Designing an antibody against the Phifelvirus FL3 terminase small subunit

The starting design is an antibody Fv whose heavy chain (HC) and light chain (LC) rest on a largely helical surface of the Phifelvirus FL3 terminase small subunit.

Starting design: VH: QVQLQESGAELVRPGASVKLSCKASGYNFTLFPMNWVKQRPGQGLEWIGNINPLDGQANYNQKFKDKATLTVDKSSNTAYIQLSSPTSEDSAVYYCTRSSSIIIYWGQGTTLTVSA VL: DIQLTQSPALMSASPGEKVTMTCSASSSSRKKYWYQQKPRSSPKPWIYLTYILASGVPARFSGSGSGTSYSLTISSMEAEDAATYYCQQLVNPPPTFGGGTKLELK

Target: MAEIISDGEMATSYSRFAFGDKVLIESTNSQISNIKQVHQTKNENLIKYNDFAQRVMYSSNKLLLYFTDEEKYSRLINLINQLQVSLVEISDYSRINIEPFKEKEYYENIVQTEHELSEKISNILVDLRKETTVYLQGKWKIIDSVK

Numbering is sequential along each chain, and residues without an HC or LC label belong to the target. In CDR-H1, HC L31 and HC F32 cover Q84, V85 and V88. CDR-H3 meets acidic E89 and D92 and the hydrophobic side chains of Y93 and L117, while the light chain reaches I96, Y106, N109 and E116. All structures and outcomes here are computed, and none has been checked by experiment.

1. What follows from HC I102->L, LC I52->V and LC L53->F? HC I102 lies against Y93 and L117, LC I52 meets I96, and LC L53 only grazes E99. Prediction: the variant is expected to bind more weakly than the start. It cannot be placed reliably on the target, so its contacts offer no explanation, although all three mutations keep a hydrophobic side chain.

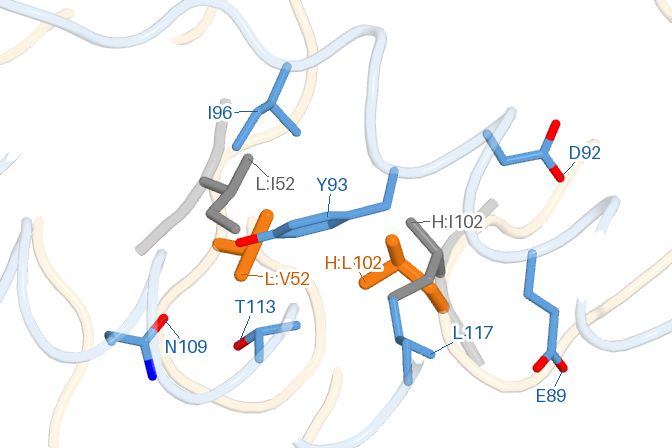
HC I102->L and LC I52->V near Y93, I96 and L117, with old side chains gray, new ones orange and target residues blue. The close-ups each come from a single predicted structure, whose polar contacts are dashed; the text follows the consensus of the predictions, so the two can differ.

2. What about HC I102->L with HC I103->L? The first isoleucine touches Y93 and L117, the second D92. Prediction: this pair is modelled to bind more weakly, with no dependable pose. Leucine matches isoleucine in size but branches farther from the backbone, so shape may matter in this loop.

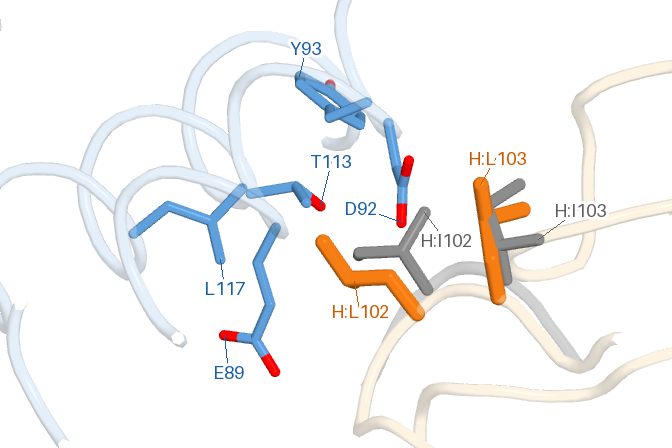
HC I102->L and HC I103->L near D92, Y93 and L117.

3. How do HC L31->N, HC F32->L and HC I103->W fare? HC L31 contacts Q84 and V85, HC F32 contacts V85 and V88, and HC I103 leans on D92. Prediction: the design is computed to bind more weakly, and its placement is uncertain. Reduced hydrophobic cover for the valines could be responsible, as could the bulky tryptophan.

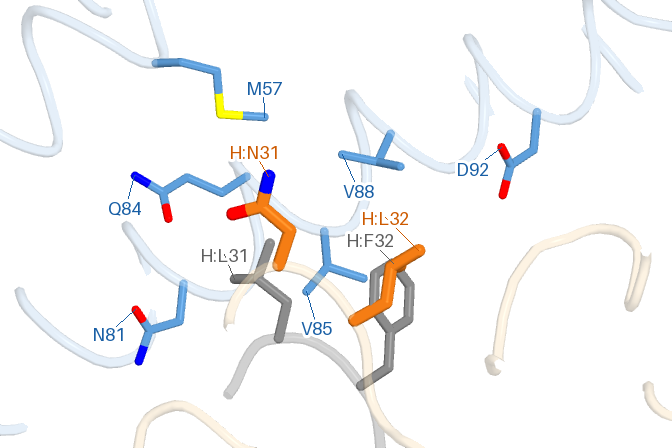
HC L31->N and HC F32->L near Q84, V85 and V88.

4. What happens with HC I102->F and LC K31->M? The isoleucine rests on Y93 and L117, and the lysine forms a salt bridge with E116. Prediction: the variant is expected to bind more weakly. No trustworthy pose emerges, but methionine cannot make a salt bridge, and phenylalanine may crowd its site.

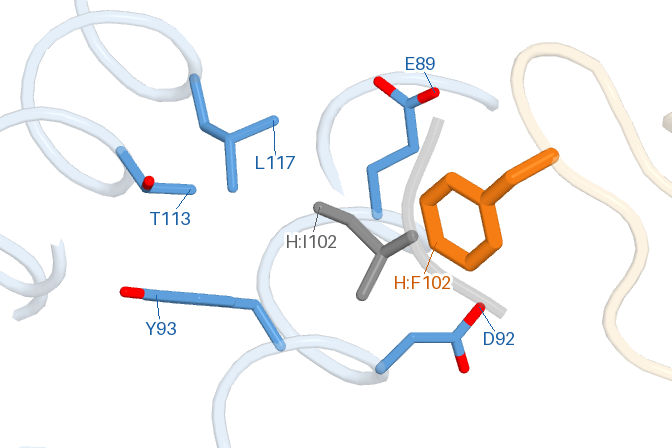
HC I102->F, laid onto the earlier design's pose, near Y93 and L117.

5. Where do HC L31->V and LC Y51->S lead? The leucine touches Q84 and V85, while the tyrosine lies on Y106 and N109. Prediction: this design is modelled to bind more weakly, and its position is unresolved. Both replacements are smaller, so lost packing is a plausible cause.

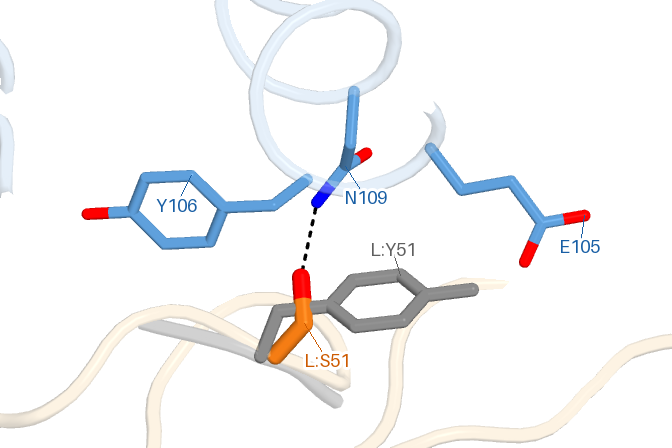
LC Y51->S near E105, Y106 and N109.

6. What do HC S101->F and HC I103->R do? The serine hydrogen-bonds to E89 through backbone and side chain, and the isoleucine touches D92. Prediction: computed binding is about the same, so the start remains the best design so far. The pose shifts, with HC F101 on T113 and L117. HC R103 pairs with D92 but approaches positive R95, HC R98 loses its bridge to D92, and LC R30 gains one to E116. Gains and losses appear to cancel.

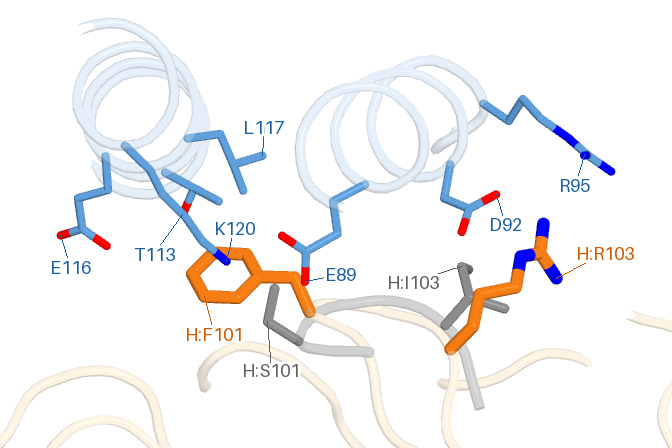
HC S101->F and HC I103->R near D92, R95, T113 and L117.

7. How does the design respond to HC I103->T and LC R30->I? The isoleucine sits against D92, and the arginine just brushes N109 and Q112. Prediction: it is expected to bind more weakly. The pose is too uncertain to show why, though removing a positive charge from a binder facing acidic residues may contribute.

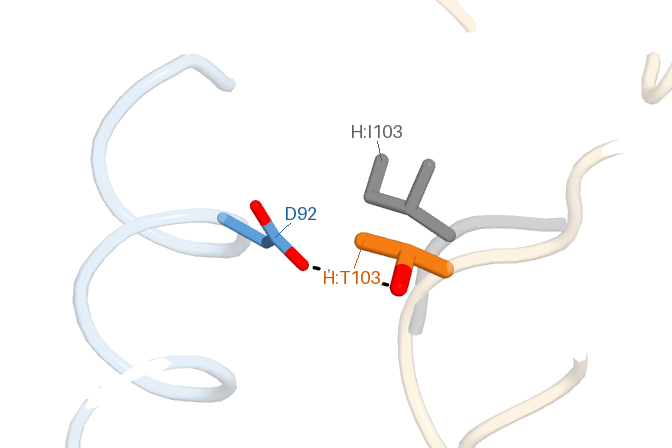
HC I103->T beside D92.

8. What comes of HC D55->N and LC Y51->F? The aspartate has no lasting target contact, and the tyrosine lies on Y106 and N109. Prediction: this variant is modelled to bind more tightly and becomes the best design so far, so both mutations carry forward. LC F51 keeps the same partners, and HC N55 still lacks a steady one. Elsewhere, LC R30 bridges to E116 and HC I102 reaches D92. The tyrosine hydroxyl seems dispensable, and shedding a negative charge may suit this acidic surface, but neither mutation is tested alone.

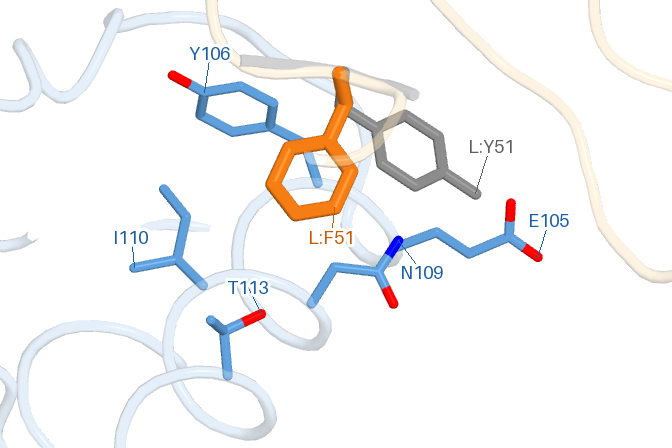
LC Y51->F near E105, Y106 and N109.

9. What is the effect of HC I103->K and LC I52->H? These isoleucines touch D92 and I96, respectively. Prediction: the design is computed to bind more tightly, and both mutations are kept. LC H52 holds I96 and adds Y106 and I110. HC K103 lies on D92, near positive R95. HC K74 gains a salt bridge to E70, while HC R98 loses its bridge to D92 and HC I102 leaves L117. The histidine ring may fill its site better, though the lysine could share the credit.

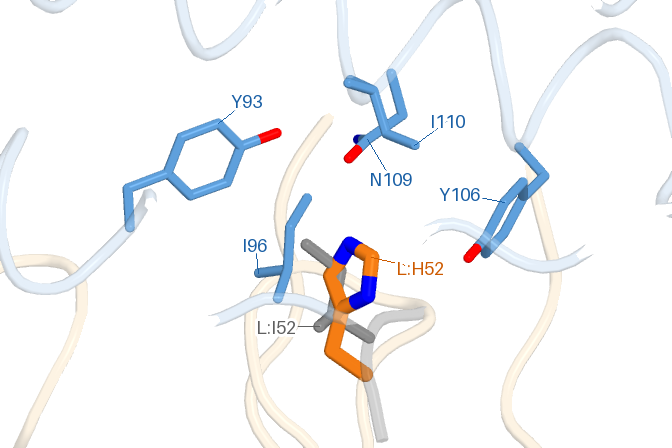
LC I52->H near I96, Y106 and I110.

10. What about HC L54->I, HC S101->D and LC L49->F? HC L54 contacts I77 and N81, HC S101 hydrogen-bonds to E89, and LC L49 meets Y93 and T113. Prediction: the variant is expected to bind more weakly than the best design so far. HC D101 bridges to K120 but sits close to negative E89. HC I54 loses I77, LC F49 loses T113, and light-chain contacts with I96 drop away. Repulsion and poorer packing probably combine.

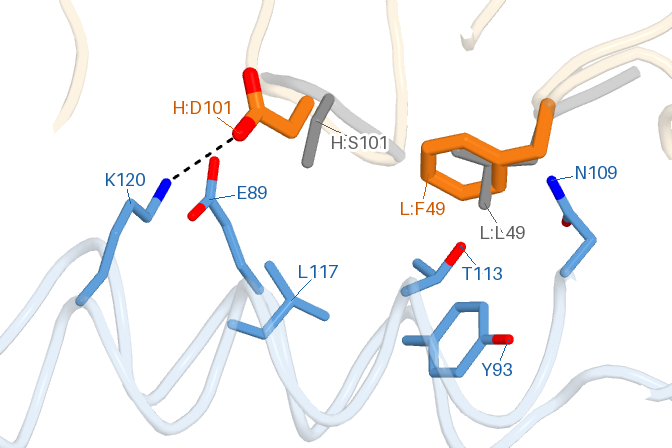
HC S101->D and LC L49->F near E89, Y93, T113 and K120.

11. How do HC L54->P and HC I102->L turn out? The old leucine rests on I77 and N81, and the isoleucine on E89, D92 and Y93. Prediction: the pair is modelled to bind more weakly. HC P54 merely skims N81, and HC L102 gives up E89. Reduced packing at either site could explain the decline.

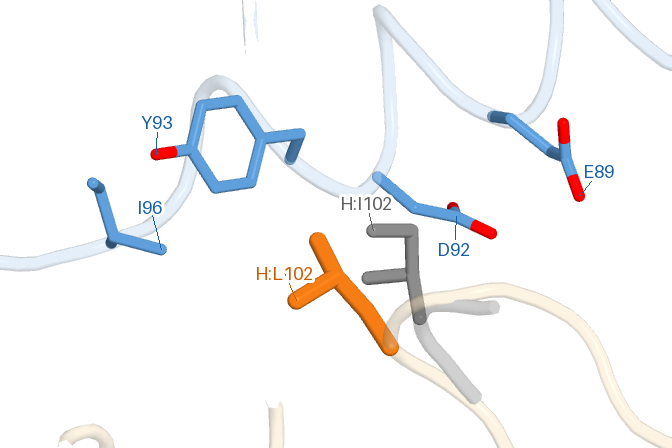
HC I102->L near E89, D92 and Y93.

12. What happens with HC S100->N, HC S101->R and HC K103->Q? Both serines contact E89, and the lysine lies on D92 near R95. Prediction: this design is computed to bind more weakly. HC N100 and HC Q103 retain the packing on E89 and D92. HC R101 bridges to E116, while LC K31 loses both E116 and T113. The arginine may simply take over a partner that the light chain already serves.

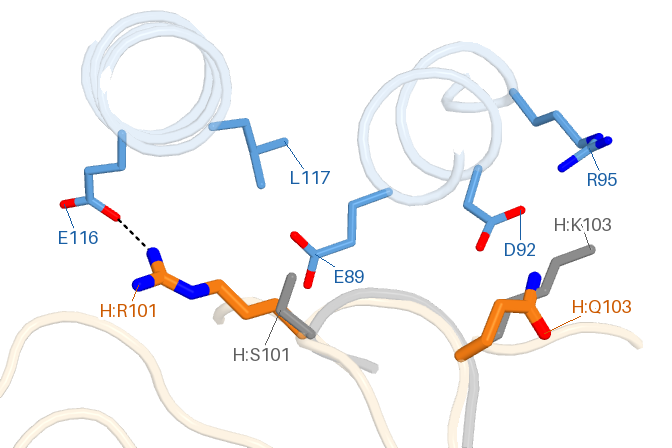
HC S101->R and HC K103->Q near E89, D92 and E116.

13. Where do HC L31->W and HC K103->N take the design? The leucine touches N81, Q84 and V85, and the lysine meets D92 beside R95. Prediction: modelled binding is essentially unchanged, and neither mutation is kept. HC W31 spreads over M57, Q84, V85 and V88 and hydrogen-bonds to Q84, while HC N103 hydrogen-bonds to D92. There seems to be room for a large ring, but the added contacts bring no net gain.

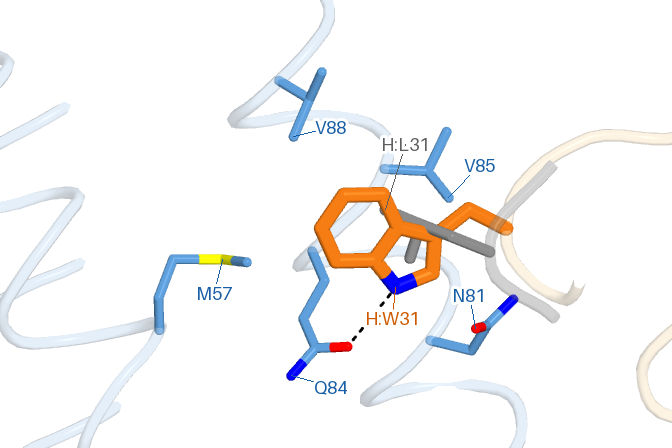
HC L31->W near M57, Q84, V85 and V88.

14. What do HC L54->I and LC Y48->L change? The leucine contacts I77 and N81, and the tyrosine, a framework residue, touches I96. Prediction: the variant is expected to bind about equally well and is set aside. HC I54 retains only N81, and LC L48 has no stable partner. CDR-H3 may compensate, since it gains contacts with D92 and I96 while losing some with E89.

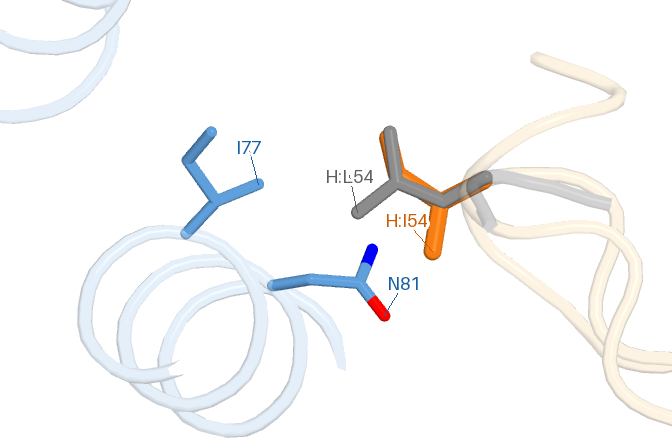
HC L54->I near I77 and N81.

15. How about HC N52->D, LC R30->N and LC Y48->L? HC N52 grazes N78, LC R30 rests on Q112, and LC Y48 meets I96. Prediction: computed binding stays level, so the step 9 design stands. None of the new residues makes firm contact, and the bridge from HC K74 to E70 disappears, although HC I102 picks up I96. The contacts do not explain why the losses cost so little.

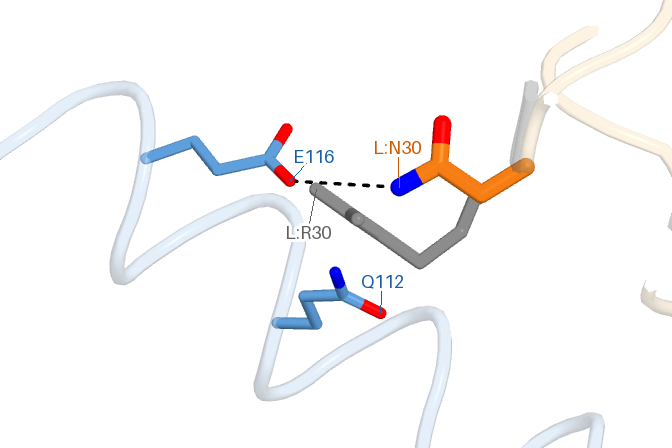
LC R30->N near Q112 and E116.

16. What results from HC F32->Y, HC N52->Y and LC L53->P? The phenylalanine covers V85 and V88, the asparagine brushes N78, and the leucine has no steady partner. Prediction: the design is modelled to bind far more tightly, and all three mutations are kept. HC Y32 stays on V88 and hydrogen-bonds to D92, while HC Y52 settles against Q82 and V85. HC T30 gains a backbone hydrogen bond to N81 and HC P33 meets V85, as CDR-H3 loses contacts with E89. The tyrosines plausibly improve the fit along this helix. LC P53 makes no lasting contact, but an effect on loop shape cannot be excluded.

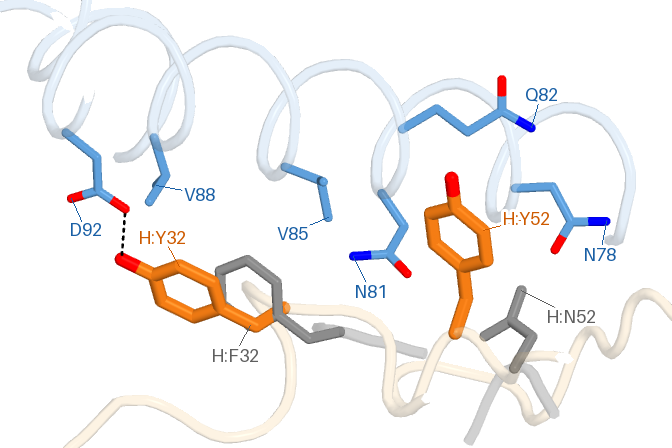
HC F32->Y and HC N52->Y near Q82, V85, V88 and D92.

17. What follows from HC L31->Y and HC K103->E? The leucine now contacts M57, Q84 and V88, and the lysine bridges to D92 near R95. Prediction: expected binding is about the same, and neither mutation is adopted. HC Y31 preserves the packing and hydrogen-bonds to N61. HC E103 bridges to R95 but lies close to D92, so reversing the charge probably trades one mix of attraction and repulsion for another.

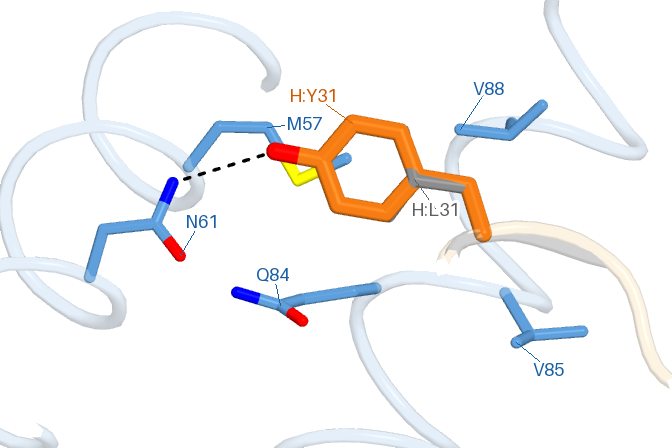
HC L31->Y near M57, N61, Q84 and V88.

The best design overall comes from step 16 and is predicted to bind far more tightly than the start. It carries HC F32->Y, HC N52->Y, HC D55->N, HC I103->K, LC Y51->F, LC I52->H and LC L53->P.

Final design: VH: QVQLQESGAELVRPGASVKLSCKASGYNFTLYPMNWVKQRPGQGLEWIGNIYPLNGQANYNQKFKDKATLTVDKSSNTAYIQLSSPTSEDSAVYYCTRSSSIKIYWGQGTTLTVSA VL: DIQLTQSPALMSASPGEKVTMTCSASSSSRKKYWYQQKPRSSPKPWIYLTFHPASGVPARFSGSGSGTSYSLTISSMEAEDAATYYCQQLVNPPPTFGGGTKLELK

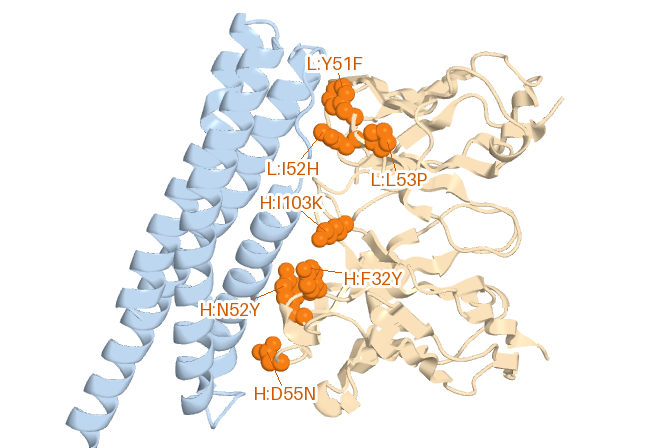
The final complex, with the target pale blue, the binder pale orange and side chains that differ from the start as orange spheres.

For this target, the predictions favor aromatic and aliphatic packing along the helix from I77 to Y93, edged with hydrogen bonds. HC Y32 and HC Y52 cover V88 and V85, HC L54 meets L64, I77 and N81, and neutral HC N55 and HC Q57 hydrogen-bond to N78. On the light chain, they favor rings at LC 51 and LC 52 around Y106, leucine at LC 49, and positive side chains at LC 30 and LC 31 facing E116. The improvements all come from grouped mutations, so individual credit remains an inference.

Two positions look adaptable: HC 31 accommodates leucine or a large aromatic, and HC 103, between D92 and R95, tolerates either charge. HC 102 is best left as isoleucine, since every variant with leucine or phenylalanine there is predicted to bind more weakly. The predictions also disfavor combinations that shrink HC 31 or LC 51, put proline at HC 54, remove the charge at LC 31, or place a charged side chain at HC 101.